# Side-chain replacements in a nanobody against ribonuclease Z

The target is ribonuclease Z from Flavobacteriales, possibly a single domain of it.

Target sequence: MDSIKYFNPKTSSELNQLLEKLLVNDFNFNIIINLDNLNDISFLTKIYNLLDLLKKNKKSLVVVSSHLIDKQVNVVPTLSEAYDIIELEEIERDLLS

Starting nanobody, the binder, numbered sequentially along its chain: QVKLEESGGGSVQAGGSLRLSCAASGHGFEIVGSGWFRQVPGKEREGVARILRASGRTWYADSVRDRFTISQDNAKNTVYLQMNSLKLEDTAIYYCTLKRFIIEEPGEPQRVWGQGTQVTVSS

Structure prediction before any mutation:
């Protein structure tokens, strides 16, 4: 499945609303969340929970940010790199299945 | 709108080399990956090589591995296919293709195709 959804929350309130919605839904798509305009890292726990959920459903999560550094979630500085990571992970999943 | 301009095709004797080029023009998009497909008349189009924009990671069909090299010049939005040690069975119409997203409305990348260029290998 090649479905990818891109989200670019502009405020911490929008990010919180987005994460609450995503954490309670069934997924059939990969997710890119752009956090480049936000400096708030208080939502990392919810992002980790979303990552675990997507991995369980054989989907990818990538964060776009030029400021955030993280060891658990893939963070890349550009949108093109985020799409690249998703493609690489989809290929790897196809080879292992 | 994206326009793809392919060049470098033609006729060559078996064992020879050709280099295909494909330049993407337009604005409002970003390329995420590029590649080459080929089609022999009467057969389905088949993948030859592809390259990811950001990482530069490449993939090749088994029939062309170690003979063909895909590369890119991202400053020029151009992708290349160096074809060495050409064989009769490499004769086909070669199509440049790319996937891109719209910068103002990112989402699922969409594929764009070139017009095709003929490569003919003779003995």
């Amino acid at each position: 499945m090649d479905s990818i959804k891109y989200f670019n929350p502009k405020t911490s309130s929008e990010l919180n609303q987005l994460l609450e919605k995503l954490l309670v839904n069934d997924f059939n798509f990969n997710i890119i969340i752009n956090l480049d305009n936000l400096n708030d890292i208080s939502f990392l726990t919810k992002i980790y929970n979303l990552l675990d959920l997507l991995k369980k459903n054989k989907k990818s999560l990538v964060v776009v940010s030029s400021h955030l550094i993280d060891k658990q979630v893939n963070v890349v500085p550009t949108l093109s790199e985020a799409y690249d990571i998703i493609e690489l992970e989809e290929i790897e999943r196809d080879l292992l299945s | 709108q994206v326009k793809l301009e392919e060049s470098g095709g033609g006729s060559v004797q078996a064992g020879g080399s050709l280099r295909l080029s494909c330049a993407a023009s337009g604005h409002g998009f970003e390329i995420v990956g590029s590649g080459w497909f080929r089609q022999v008349p009467g057969k389905e189009r088949e993948g030859v090589a592809r390259i990811l924009r950001a990482s530069g990671r490449t993939w090749y069909a088994d029939s062309v591995r170690d003979r063909f090299t895909i590369s890119q010049d991202n400053a020029k939005n151009t992708v290349y296919l160096q074809m060495n040690s050409l064989k009769l069975e490499d004769t086909a119409i070669y199509y440049c293709t790319l996937k891109r997203f719209i910068i103002e409305e990112p989402g699922e990348p969409q594929r764009v195709w070139g017009q095709g260029t003929q490569v003919t290998v003779s003995s």

Nothing here is measured in a laboratory: every structure and every outcome is a computer prediction.

## 1. Tryptophan 59 to glycine

Trp59, in the binder's CDR2, rests against the target's Leu88 and Ile91. The replacement is predicted to compromise affinity. No reliable pose emerges, probably because glycine leaves nothing to cover these hydrophobic residues. The starting sequence remains the working design.

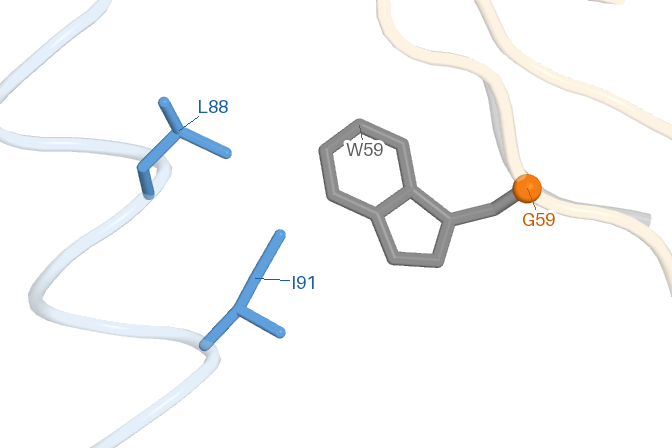
Tryptophan 59 to glycine near Leu88 and Ile91, with the old side chain gray, the new one orange and target residues blue. Here and below, any dashes link polar atoms that lie close in one sampled model; the discussion ignores those that don't recur across predictions.

## 2. Glycine 107 to arginine

The backbone of Gly107, in CDR3, hydrogen-bonds to the target's Tyr83. Arginine here yields a looser predicted binder and is dropped. The model cannot place this candidate with confidence; a long side chain may crowd the loop's close approach.

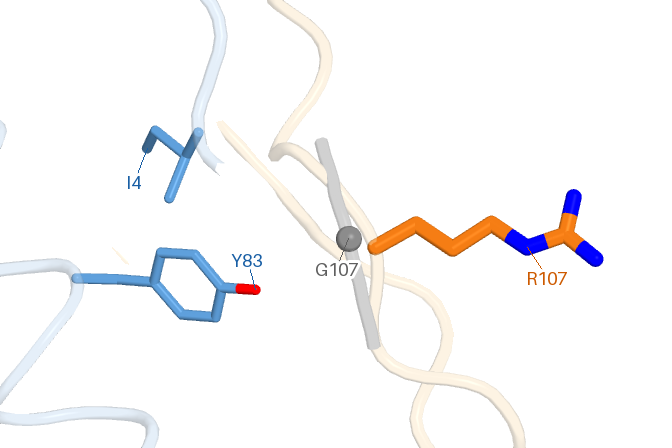
Glycine 107 to arginine near the target's Ile4 and Tyr83.

## 3. Arginine 50 to glutamine

Arg50, in CDR2, forms a salt bridge with the target's Glu87. The computed result is a gain in binding, and this candidate becomes the working design.

Gln50 makes no lasting contact, and the pose shifts. The binder's Glu30 now lies against the target's Leu79 and hydrogen-bonds to the backbone of Leu79 and Ser80. Binder Leu52 and Trp59 both leave target Leu88, and Trp59 also leaves Ile91. Giving up the salt bridge may free the nanobody to settle into a better orientation.

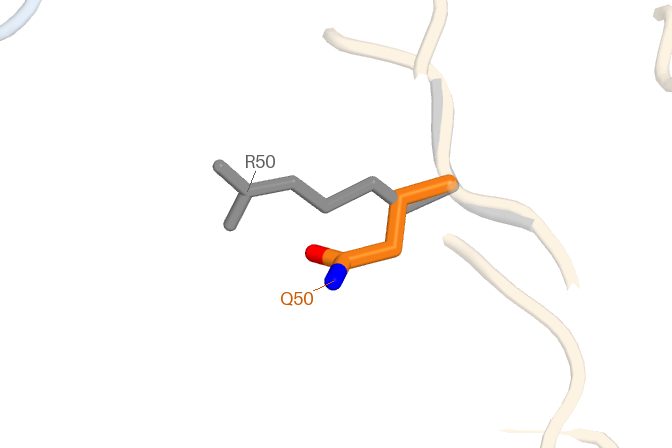
Arginine 50 to glutamine, with the old binder laid onto the new pose and no target residue close enough to draw.

## 4. Serine 55 to arginine

Ser55, in CDR2, hydrogen-bonds to the target's Asp84 through both backbone and side chain. The replacement sharply reduces predicted affinity and is rejected. No dependable pose is found. Although its charge complements aspartate, arginine is probably too long to reproduce serine's short-range bonding.

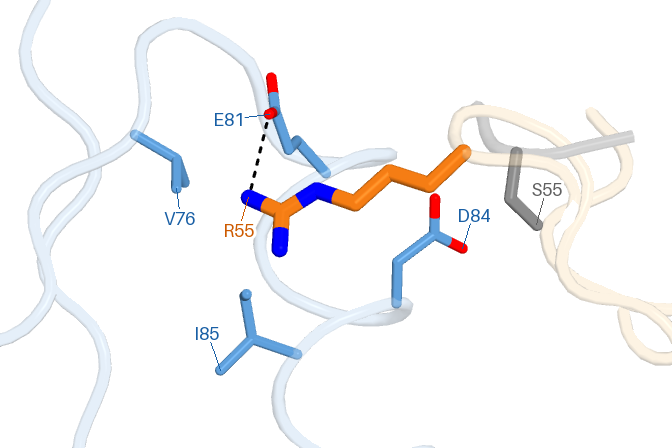
Serine 55 to arginine near the target's Val76, Glu81, Asp84 and Ile85.

## 5. Glycine 107 to arginine, with Gln50 present

In the shifted pose, the binder's Gly107 makes a backbone-to-backbone hydrogen bond with Tyr6, in a target strand. Arginine yields a much looser predicted binder, so glycine stays. The placement is again uncertain, suggesting that in either orientation the loop needs glycine's small size or flexibility.

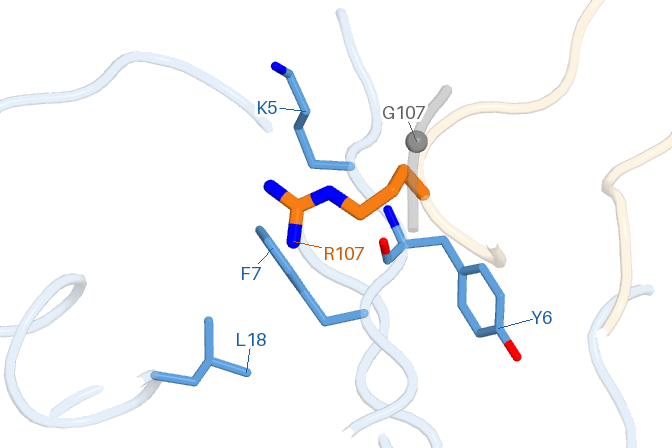
Glycine 107 to arginine, laid onto the earlier design's pose near the target's Lys5, Tyr6, Phe7 and Leu18.

## 6. Arginine 57 to tyrosine

Arg57, in CDR2, only grazes the target's Leu88 and Ile91. The modelled result is a large loss in binding, and the working design is unchanged. The candidate has no trustworthy pose, an effect that such light contacts do not explain.

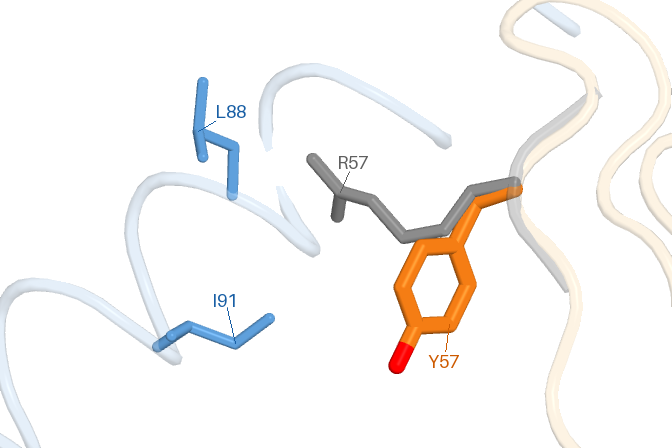
Arginine 57 to tyrosine, laid onto the earlier design's pose near the target's Leu88 and Ile91.

## 7. Leucine 52 to valine

Leu52, in CDR2, sits against Tyr83, Asp84 and Glu87 on a target helix. The replacement is expected to compromise affinity severely and is discarded. No convincing complex emerges. Valine is also hydrophobic, but it is shorter and branches nearer the backbone, so it may fail to reach the helix.

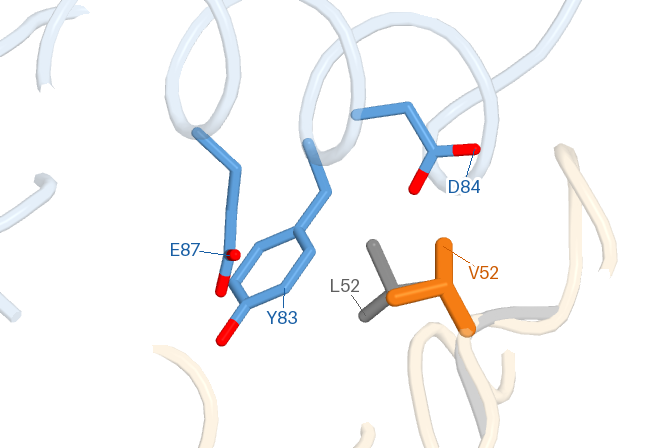
Leucine 52 to valine, laid onto the earlier design's pose near the target's Tyr83, Asp84 and Glu87.

## 8. Glutamate 30 to leucine

Glu30, in CDR1, touches the target's Leu79 and hydrogen-bonds to the backbone of Leu79 and Ser80 and to the Ser80 side chain. Leucine yields a far weaker predicted binder and is not kept. The pose is unresolved. A carboxylate suits the exposed backbone NH groups at the start of a helix, and leucine probably leaves them without a partner.

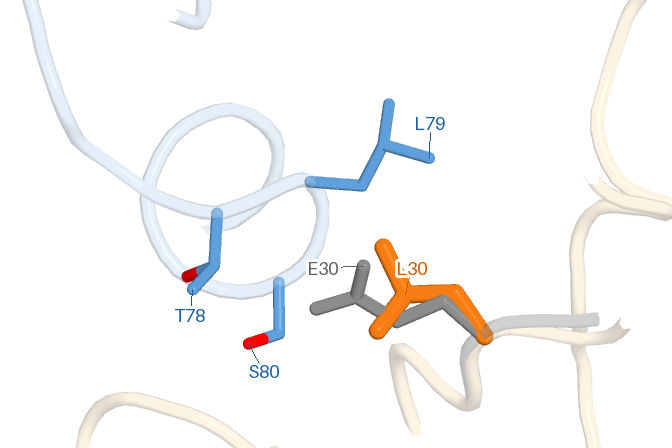
Glutamate 30 to leucine, laid onto the earlier design's pose near the target's Thr78, Leu79 and Ser80.

## 9. Glutamate 104 to glycine

Glu104, in CDR3, forms a salt bridge with Lys10 in a target loop. Computed binding falls far below that of the working design, which stands. The model settles on no clear pose. Glycine removes the charge pair and may also make CDR3 too mobile.

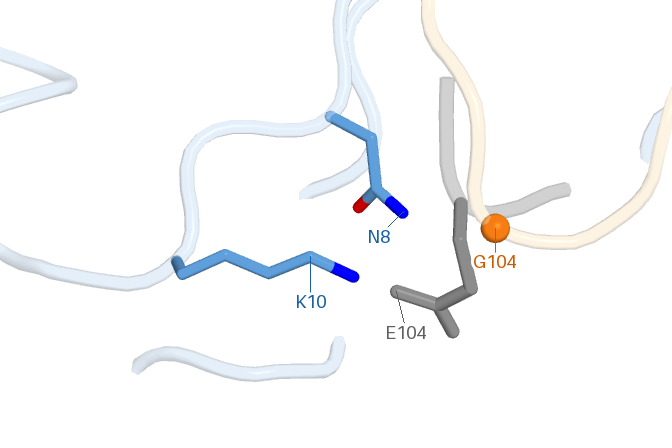
Glutamate 104 to glycine near the target's Asn8 and Lys10.

## 10. Proline 106 to aspartate

Pro106, in CDR3, lies against the target's Phe7. The replacement greatly boosts predicted affinity and enters the working design.

Asp106 keeps the Phe7 contact and adds a hydrogen bond to the backbone of target Asn8. The binder's Glu104 also gains a backbone hydrogen bond to target Lys10. Aspartate offers an acceptor that proline's side chain lacks, and removing the ring may let CDR3 follow the target more closely.

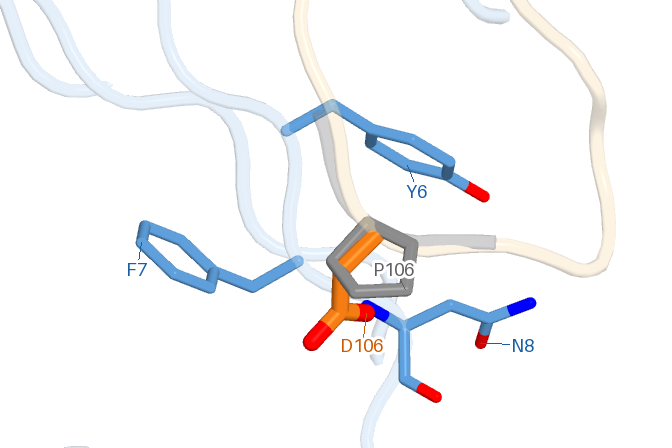
Proline 106 to aspartate near the target's Tyr6, Phe7 and Asn8.

## 11. Arginine 53 to lysine

Arg53, in CDR2, contacts the target's Ser80. Lysine yields a predicted binder about equivalent to the working design, which keeps arginine. Lys53 touches the same serine, so one long, basic side chain appears to serve as well as the other.

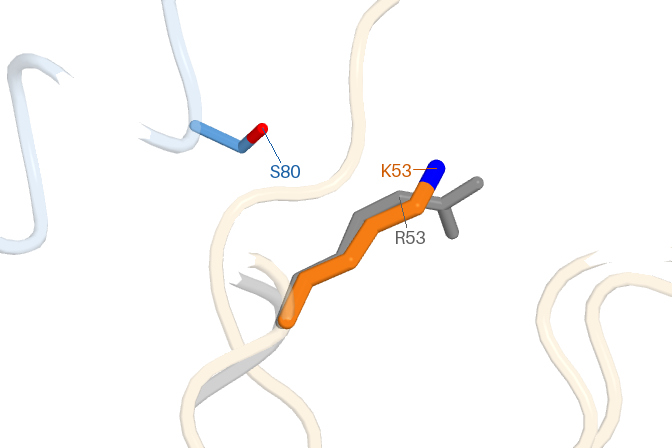
Arginine 53 to lysine beside the target's Ser80.

## 12. Isoleucine 103 to valine

Ile103, in CDR3, hydrogen-bonds through its backbone to the target's Tyr6 and Asn8. The modelled result is parity in binding, and isoleucine is retained. Val103 makes both bonds, probably because a similarly branched side chain preserves the backbone's shape.

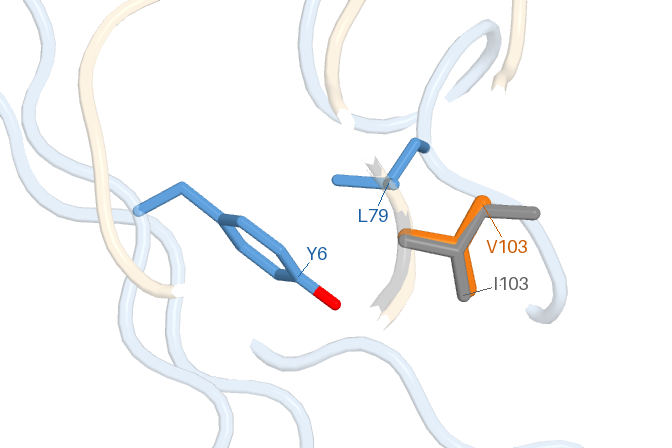
Isoleucine 103 to valine near the target's Tyr6 and Leu79.

## 13. Isoleucine 102 to serine

Ile102, in CDR3, makes only marginal contact with the target's Tyr6. The replacement lowers predicted affinity and is set aside. Ser102 brushes the target's Tyr6 and Leu79, so the contacts do not account for the loss. Isoleucine may instead support the loop's own conformation.

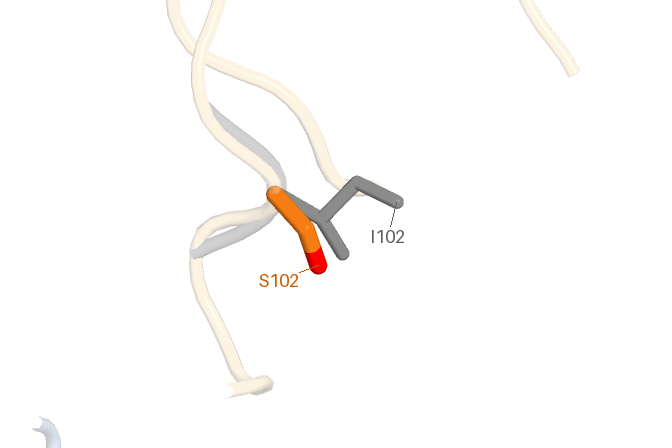
Isoleucine 102 to serine, with no target residue close enough to draw.

## 14. Glycine 33 to lysine

Gly33, in CDR1, has no consistent contact with the target. Lysine yields a tighter predicted binder and is carried forward.

Lys33 lies along the target's Tyr83, hydrogen-bonds to it and forms a salt bridge with Glu87. Binder Leu52 loses contact with target Glu87, as does binder Ala54 with target Asp84. The exchange is probably favorable because lysine supplies both a hydrocarbon stem for the ring and a positive tip for the acid.

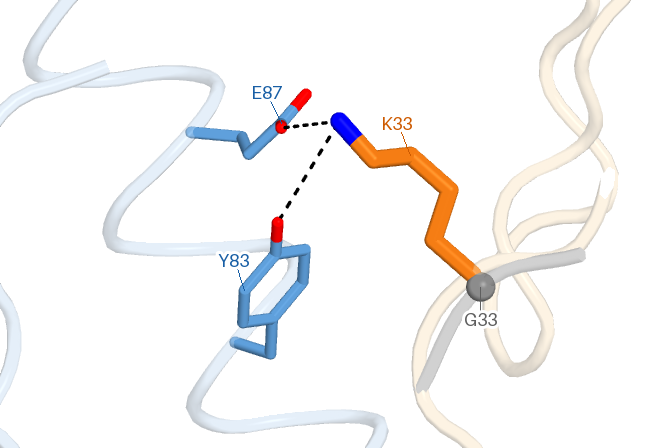
Glycine 33 to lysine near the target's Tyr83 and Glu87.

## 15. Arginine 53 to asparagine

The binder's Arg53 still leans on the target's Ser80. Computed binding is about level with the working design, which is unchanged. Asn53 makes no persistent contact. Together with the lysine candidate, this suggests that neither the contact nor the charge contributes much.

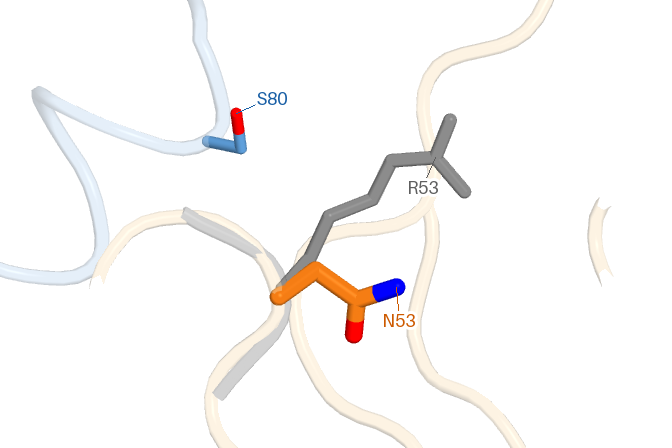
Arginine 53 to asparagine near the target's Ser80.

## 16. Phenylalanine 101 to aspartate

Phe101, in CDR3, nestles among the target's Ile4, Tyr6, Ile32, Leu79 and Tyr83. The replacement is predicted to cut affinity steeply and is rejected. No credible pose remains, probably because burying a charge among these largely nonpolar side chains is costly.

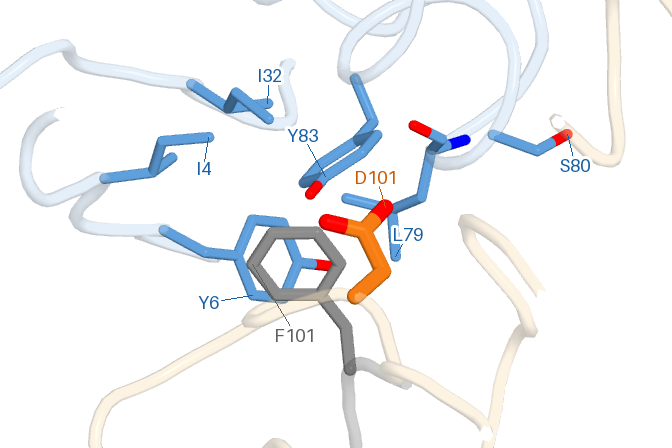
Phenylalanine 101 to aspartate, laid onto the earlier design's pose near the target's Ile4, Tyr6, Ile32, Leu79, Ser80 and Tyr83.

## 17. Phenylalanine 101 to leucine

The binder's Phe101 starts from the same pocket between the target's strands and helix. Leucine yields a predicted binder comparable to the working design, which keeps phenylalanine. Leu101 touches only the target's Tyr6 and Leu79, while binder Ala54 gains contact with target Asp84 and binder Pro109 with target Tyr83. The pocket appears to need hydrophobic character more than an aromatic ring.

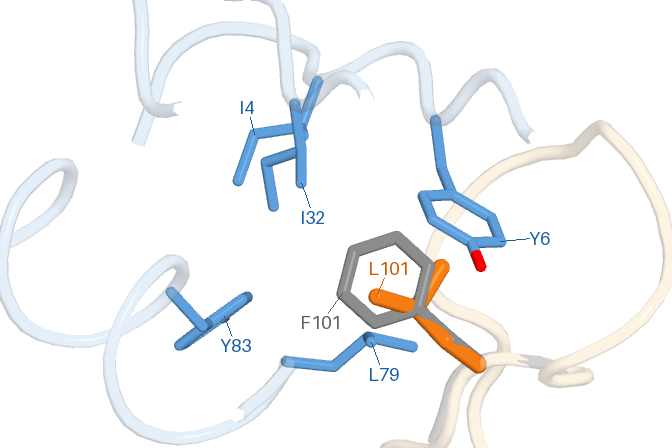
Phenylalanine 101 to leucine near the target's Ile4, Tyr6, Ile32, Leu79 and Tyr83.

## The final design and what the target favors

The best design carries three replacements: arginine 50 to glutamine, proline 106 to aspartate and glycine 33 to lysine. It is predicted to bind far better than the starting nanobody, with a confidently modelled interface.

Final sequence: QVKLEESGGGSVQAGGSLRLSCAASGHGFEIVKSGWFRQVPGKEREGVAQILRASGRTWYADSVRDRFTISQDNAKNTVYLQMNSLKLEDTAIYYCTLKRFIIEEDGEPQRVWGQGTQVTVSS

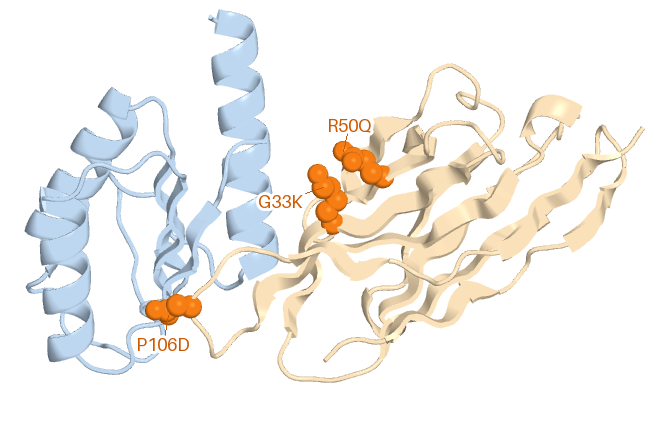
The final complex, with the target pale blue, the binder pale orange and the side chains that differ from the start as orange spheres.

The predictions favor a hydrophobic residue at binder position 101, phenylalanine or leucine, in the pocket by the target's Tyr6 and Leu79. The rest of CDR3 follows the target's strand and loop from Ile4 to Lys10. It does best with backbone hydrogen bonds from binder residues 103 and 107, glutamate at 104 facing target Lys10, and aspartate at 106 bonding to the backbone of target Asn8.

Along the target's helix, the favored binder residues are Glu30 at Leu79 and Ser80, Lys33 at Tyr83 and Glu87, Leu52 at Tyr83 and Asp84, and the small, polar Ser55 at Asp84. A salt bridge to Glu87 is not automatically useful: predicted binding improves when binder Arg50 gives one up and when Lys33 later makes one.

Binder position 53 tolerates lysine or asparagine, and 103 tolerates valine. The predictions argue against aspartate at 101, arginine at 55 or 107, leucine at 30, valine at 52 and glycine at 104, as well as glycine at 59 in the starting pose. They also disfavor tyrosine at 57 and serine at 102, so light contact alone does not mark a position as free to change.